# Mutations in a minibinder against a bacterial DUF985 protein

## Starting design

The starting design was an 85-residue minibinder that laid two helices against its target, a bacterial DUF985 domain-containing protein. All structures and outcomes here were predicted computationally, and none was tested by experiment.

Target sequence: MQPLDLIDHPEGGRFREVFRSGNRVSTPTEDDRRALTHIYFELRTGERSLFHQVASDEVWNLYRGRGLNLYSWDGTSQAPSCITLSAEANTFCHVIPAGHWQAAEPISEAVLVGCSVAPGFEFADFQLLQPDSAQARALVGCDPALTRFLPDCDGTDALPSQEPGGRRAP

Starting binder sequence: SEEERRRTLRLFAEGIAAKAEEVFRQLESGTGSKKILYKSIERIVEMLRRVLEALEAGPQDEEDRRVIRRVKRVIRRGERILAGR

Modelled complex:
């Protein structure tokens, strides 16, 4: 029996939902949303959380590992910000505002984080940044190295068990 | 785009279904704690119902229908297991 019982995530890595609130809330644009959800999220060495967005604020909490680099991008012509979560830097959590694009990778070894989403996560809110989009072109124009956080060129999302990569040219 | 969103939903659904099938195999083999495995099945079935609702909410192509059939099959098996525990 695996203690964490994690499920592959389309963004990369793997997760398990550990809490989904029974409380309901409304926002200016939506009614009847769960107040909060929380997951474990794991990235192993060499894995990445691809650029994605959700409709809610998301808190990343470092639980285990040496740390990770977390990117936040509002989708404009300015470059994404990057913060390193690590115990060595006394930086344990960070919030990605609703609708921002976010991506992450471990700084070295595997990392376990908790990700809280409020209002609670819904599958319909989740979007990956597509490599052939105008926003992806703007992102890569800011920093070509960020291409590593986009899905592979054949449209296959990066899952940990499928490696080689079809490469695509921007 | 709507096509990209639907593809992502299918990926979620397939990942969750695959985990369910792994748990079913562990239960059938007698490996591990039955109490933990039943709890896992409960969580997985709840998650599959939510992703199924999302998949069924809108126009469906052939890939959606294939995934929907798989998800429904896995849910039914999970429910039978839970009913007989």
């Amino acid at each position: 029996m695996q203690p964490l019982d994690l499920i592959d995530h389309p963004e990369g890595g793997r997760f398990r939902e550990v809490f989904r609130s029974g409380n309901r809330v409304s926002t200016p644009t939506e009614d009847d949303r769960r107040a909060l959800t929380h997951i474990y999220f794991e990235l192993r060495t060499g894995e990445r959380s691809l650029f994605h967005q959700v409709a809610s604020d998301e808190v990343w909490n470092l639980y285990r590992g040496r740390g990770l680099n977390l990117y936040s991008w509002d989708g404009t012509s300015q470059a994404p910000s990057c913060i390193t979560l690590s115990a060595e830097a006394n930086t344990f959590c960070h919030v990605i505002p609703a609708g921002h694009w976010q991506a992450a990778e471990p700084i070295s070894e595997a990392v376990l984080v908790g990700c809280s989403v409020a209002p609670g996560f819904e599958f319909a809110d989740f979007q990956l940044l597509q490599p052939d989009s105008a926003q992806a072109r703007a992102l890569v124009g800011c920093d070509p190295a960020l291409t590593r956080f986009l899905p592979d060129c054949d449209g296959t999302d990066a899952l940990p068990s499928q490696e080689p990569g079809g490469r695509r040219a921007p | 785009s709507e096509e990209e969103r639907r593809r992502t939903l299918r990926l979620f659904a397939e990942g969750i279904a695959a985990k369910a099938e792994e748990v079913f195999r562990q239960l059938e083999s007698g490996t591990g704690s039955k109490k933990i495995l039943y709890k896992s099945i409960e969580r997985i079935v709840e998650m599959l119902r939510r992703v199924l609702e999302a998949l069924e909410a809108g126009p469906q192509d052939e890939e959606d229908r294939r995934v929907i059939r798989r998800v429904k099959r896995v849910i039914r098996r999970g429910e039978r297991i839970l009913a007989g525990r």

On the binder's first helix, Phe12 nestled among the target's His9, Pro10, Phe15, Phe121, Phe123 and Phe126. Binder Leu9 and Ile16, with Met47 and Val51 from the second helix, also gathered around target Phe123. At the polar rim, binder Ser40 hydrogen-bonded to target Asp5, and binder Arg50 formed a salt bridge with target Glu17.

Each design was made by mutating the template, meaning the best binder so far, and was compared with it.

## p.Arg50Gln

With p.Arg50Gln, the modelled interaction got weaker. Glutamine still lay against target Arg20 and Phe123, and replaced a like-charge encounter with Arg20 by a hydrogen bond. However, the salt bridge to target Glu17 disappeared, which suggested that it was worth more than the new bond.

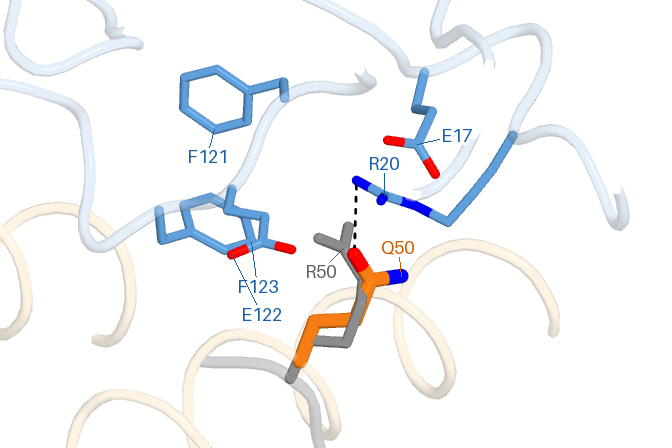
Binder p.Arg50Gln near target Glu17, Arg20 and Phe123, with the old side chain gray, the new one orange and target residues blue. In every panel, a dashed line is a polar contact in that particular model; the text goes by what most predictions agree on, which may be fewer bonds.

## p.Leu37Tyr

The p.Leu37Tyr design ranked about level with the template, which was retained. Leucine at this second-helix position had no consistent target contact, and tyrosine only grazed target Gln2. Binder Ile36 also met Gln2, but these peripheral contacts apparently added little.

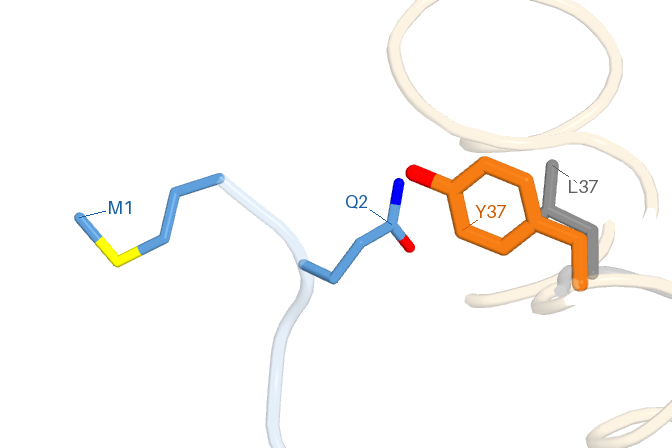
Binder p.Leu37Tyr with target Met1 and Gln2.

## p.Arg7Tyr

A predicted loss followed p.Arg7Tyr in the first helix. Arginine had brushed target Gly155 and Thr156, whereas tyrosine rested on target Ser161. Binder Arg5 and Ile36 also picked up contacts, so the contacts offered no clear reason for the decline.

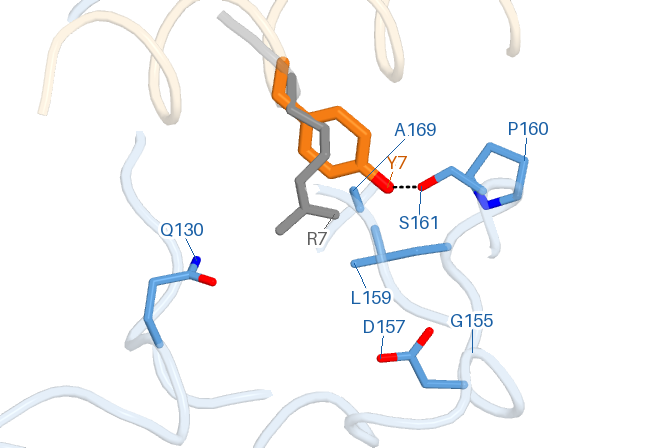
Binder p.Arg7Tyr with target residues including Gln130, Gly155 and Ser161.

## p.Lys19His

The p.Lys19His mutation gave a predicted gain, and this design became the template. Lysine had hydrogen-bonded to the backbone of target Leu6. Histidine bonded to target Asp5 instead and kept the contact with target Ile7. Its compact, less flexible side chain may have suited a spot with an acid beside a hydrophobic residue.

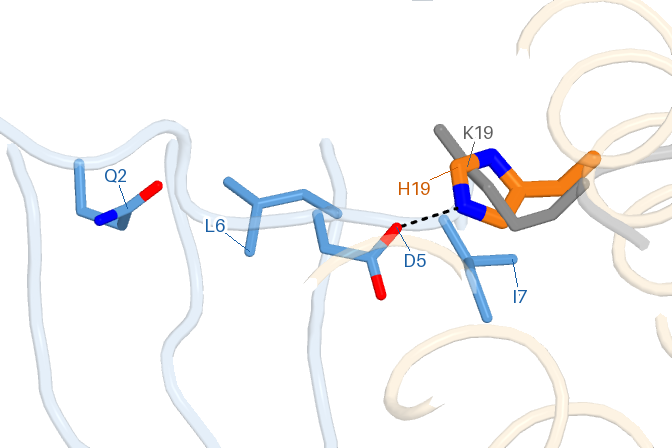
Binder p.Lys19His beside target Asp5, Leu6 and Ile7.

## p.Leu11Gly/p.Arg43Ile/p.Arg50Glu

Together, p.Leu11Gly/p.Arg43Ile/p.Arg50Glu made the binder far less likely to bind, by the model, which could not place it reliably. In the template, binder Leu11 had covered target Pro10, while binder Arg43 and Arg50 had formed salt bridges with target Asp5 and Glu17, respectively. The replacements removed a hydrophobic side chain and both positive charges, though their separate effects were unknown.

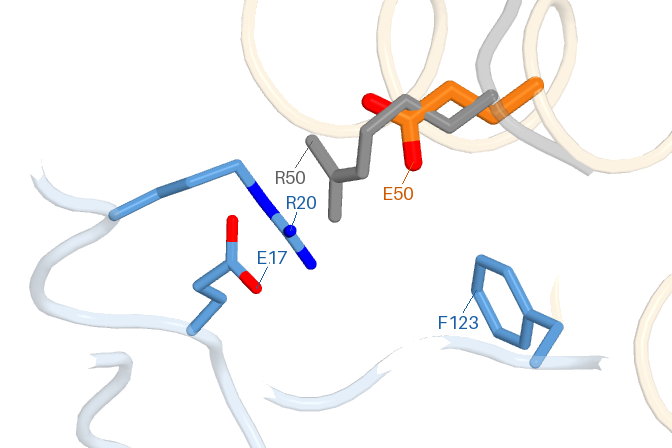
Binder p.Arg50Glu near target Glu17, Arg20 and Phe123.

## p.Arg50Gln with His19

On the His19 template, p.Arg50Gln ranked far lower. Glutamine again gave up the salt bridge with target Glu17 for a hydrogen bond to target Arg20, reinforcing the inference that a positive charge mattered here. Binder Arg7 also lost a hydrogen bond to target Gln130.

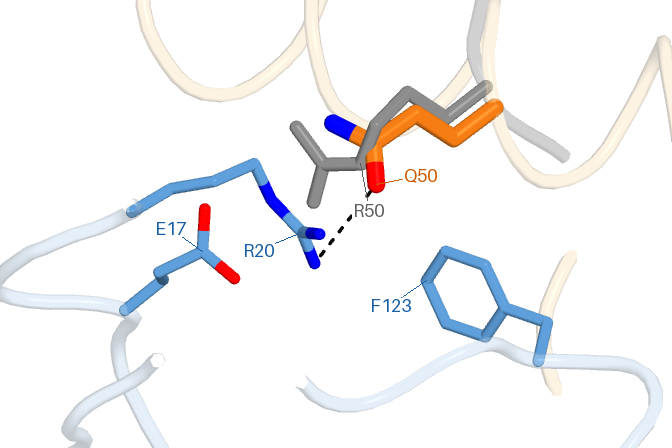
Binder p.Arg50Gln with target Glu17, Arg20 and Phe123.

## p.Val51Leu

With p.Val51Leu, the modelled interaction got stronger, and the mutation joined the template. Both side chains leaned on target Phe123, but the longer leucine may have fitted the ring more closely; it also generally suits helices better than valine. The bond from binder Arg7 to target Gln130 was lost here too, so it seemed dispensable.

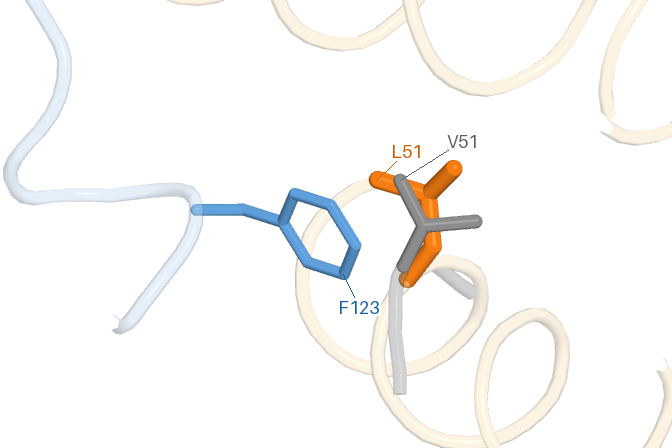
Binder p.Val51Leu against target Phe123.

## p.Glu14Arg

The p.Glu14Arg mutation left the ranking essentially unchanged and was not adopted. Neither side chain held a lasting contact with the target, which probably explained why this first-helix position tolerated a charge reversal.

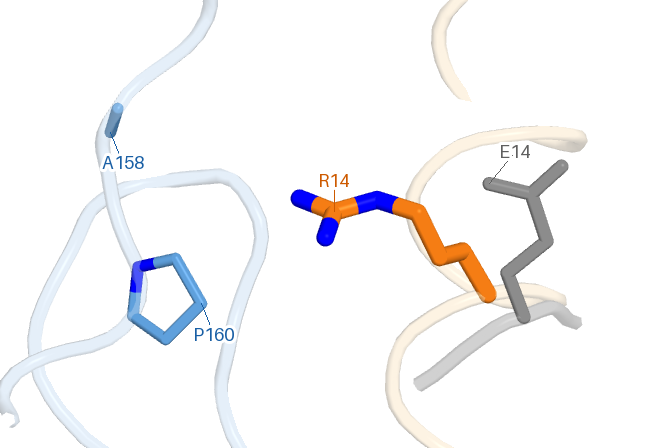
Binder p.Glu14Arg with target Ala158 and Pro160.

## p.Gly32Tyr

By the score, p.Gly32Tyr was far inferior. The glycine sat in a binder loop without a regular target contact; tyrosine just reached target Met1 and Gln2, and the binder shifted position. The loop may have needed a backbone shape that glycine adopts more easily than other residues.

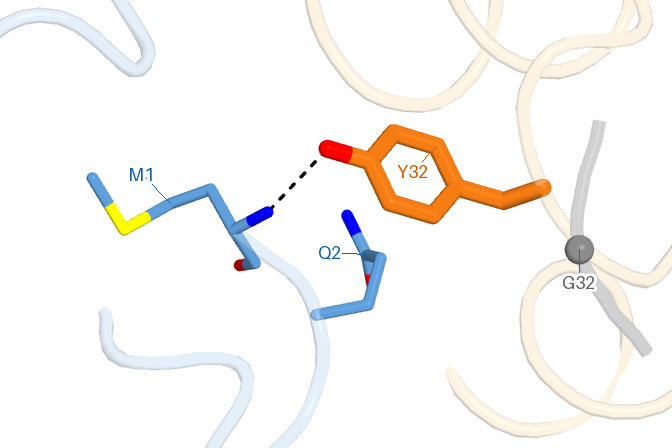
Binder p.Gly32Tyr near target Met1 and Gln2.

## p.Gln26Glu

A large predicted loss came with p.Gln26Glu, and the binder's placement became uncertain. The first-helix glutamine had no persistent target contact, so no lost interaction accounted for this. Added negative charge near an acidic target was one possible cause.

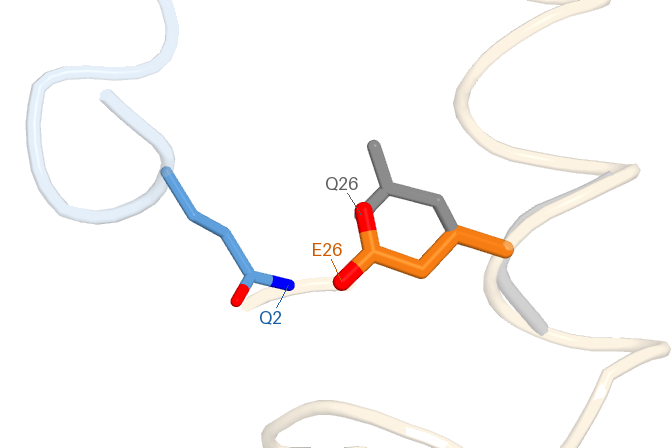
Binder p.Gln26Glu, overlaid on the template's pose, with target Gln2.

## p.Leu51Arg

The p.Leu51Arg design ranked far below the template and had no dependable binding arrangement. Leucine had rested on target Phe123, and a long, charged side chain was probably a poor match for that hydrophobic cluster.

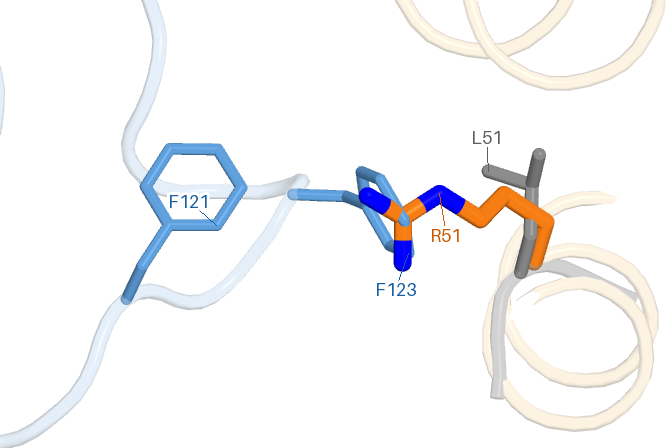
Binder p.Leu51Arg, overlaid on the template's pose, near target Phe121 and Phe123.

## p.Val23Ala

After p.Val23Ala, the modelled interaction got much weaker. Valine had made only glancing contact with target Asp5, and alanine made no stable contact. So small a change hardly explained the outcome; this first-helix valine may also have supported the binder's own fold.

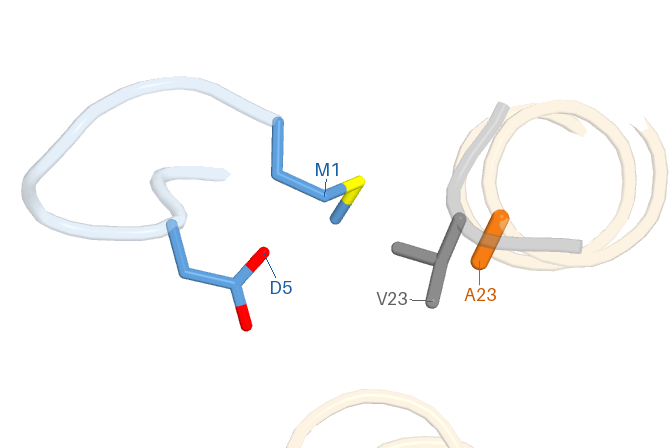
Binder p.Val23Ala with target Met1 and Asp5.

## p.Glu4Tyr/p.Leu9Trp/p.Arg43Lys

The combination p.Glu4Tyr/p.Leu9Trp/p.Arg43Lys was far inferior by the score. Tyrosine kept glutamate's contact with target Gln130. Tryptophan stayed on target Phe123, adding a hydrogen bond to its backbone and a contact with target Ala124, but binder Ile16 lost touch with Phe123. Lysine lacked arginine's salt bridge to target Asp5 and only skimmed target Arg16. Crowding around Phe123 and the missing bridge were both plausible causes.

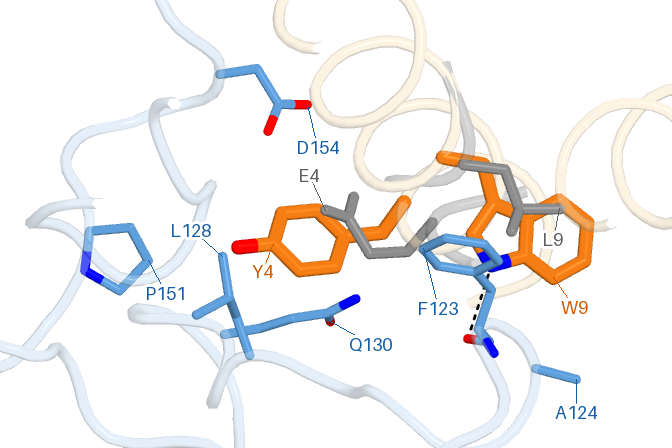
Binder p.Glu4Tyr/p.Leu9Trp with target residues including Phe123, Ala124 and Gln130.

## p.Leu51Tyr

The model rated p.Leu51Tyr far less likely to bind. The binder took a different pose, in which tyrosine met target Ile7 and hydrogen-bonded to the backbone of target Asp8, instead of lying on target Phe123. Taken with valine, leucine and arginine, this suggested that the site suited a medium-sized aliphatic residue.

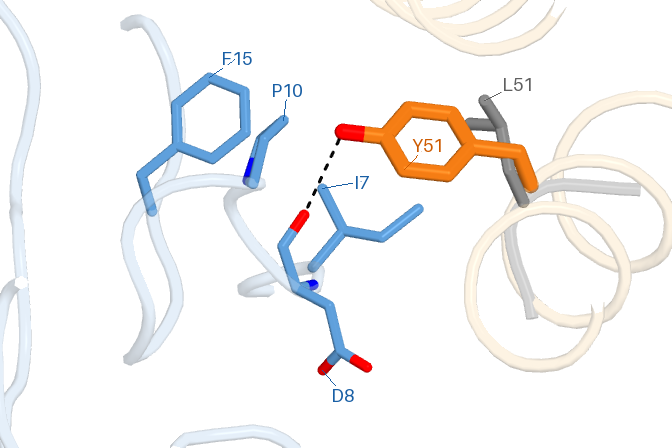
Binder p.Leu51Tyr near target Ile7, Asp8 and Pro10, with the old binder overlaid on the new pose.

## p.Ile16Leu

The p.Ile16Leu mutation brought a large predicted loss, leaving the binder without a trustworthy placement. Isoleucine had spanned target Ile7 and Phe123. Leucine has the same size but branches farther from the backbone, so shape probably mattered here as well as hydrophobicity.

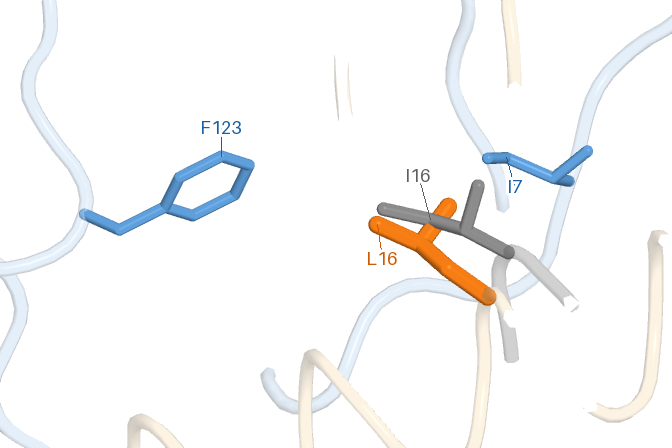
Binder p.Ile16Leu with target Ile7 and Phe123.

## p.Glu14Arg/p.Gly15Phe/p.Ala18Ser

The p.Glu14Arg/p.Gly15Phe/p.Ala18Ser design ranked higher and became the template. Where glycine had scarcely reached target Ile7, phenylalanine lay across target Asp8, His9 and Pro10. Binder Arg14 lightly touched target Pro160, and position 18 had no sustained contact before or after. Since p.Glu14Arg alone had been neutral, the new ring was a plausible contributor, but no design separated it from the other mutations.

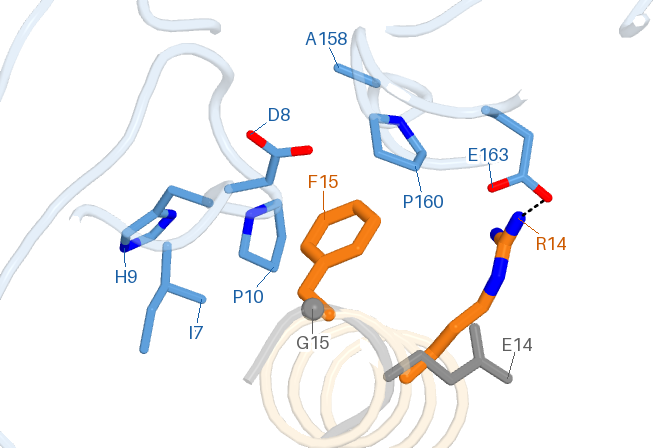
Binder p.Gly15Phe and p.Glu14Arg with target residues including Asp8, His9, Pro10 and Pro160.

## p.Glu4Ile/p.Arg5Tyr/p.Arg14Lys

With p.Glu4Ile/p.Arg5Tyr/p.Arg14Lys, the design ranked far lower and could not be positioned with confidence. Binder Glu4 had lain against target Gln130, close to the like-charged Asp132, while binder Arg5 and Arg14 had just grazed target Ala124 and Pro160, respectively. These modest contacts did not explain the drop or single out a mutation.

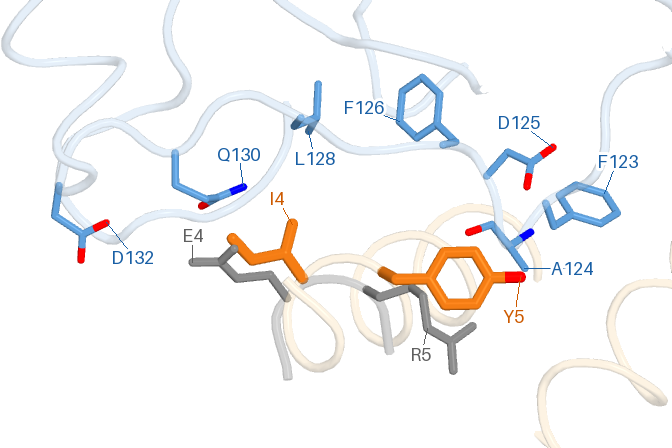
Binder p.Glu4Ile/p.Arg5Tyr, overlaid on the template's pose, near target Ala124, Gln130 and Asp132.

## Overall best design

The best design carried p.Glu14Arg/p.Gly15Phe/p.Ala18Ser/p.Lys19His/p.Val51Leu. It ranked far above the starting design, and its interface was predicted with confidence.

Final binder sequence: SEEERRRTLRLFARFIASHAEEVFRQLESGTGSKKILYKSIERIVEMLRRLLEALEAGPQDEEDRRVIRRVKRVIRRGERILAGR

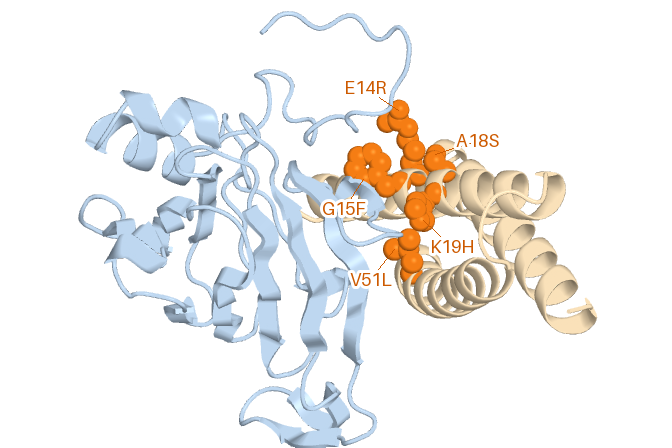
The whole final complex, with the target pale blue, the binder pale orange and side chains that differ from the start as orange spheres.

## What the predictions favored for this target

The predictions favored a closely fitted hydrophobic cluster around target Phe123, supplied by binder Leu9, Phe12, Ile16, Met47 and Leu51. Position 16 did better with isoleucine than leucine, and position 51 did best with leucine. Beside this cluster, binder Leu11, Phe12 and Phe15 covered target Pro10, although the ring at position 15 was only tested alongside other mutations.

At the rim, the favored binder supplied partners for the target's acids: His19, Ser40 and Arg43 for target Asp5, and Arg50 for target Glu17. Both arginines were best kept despite nearby target arginines, with direct evidence only for position 50.

The results argued against a charged or bulky aromatic residue at binder position 51, removal of the positive charge at 50, and tyrosines that merely reached the target's periphery. They also favored keeping binder Val23, Gln26 and Gly32, where the mutations tried caused large predicted losses despite little or no original contact with the target.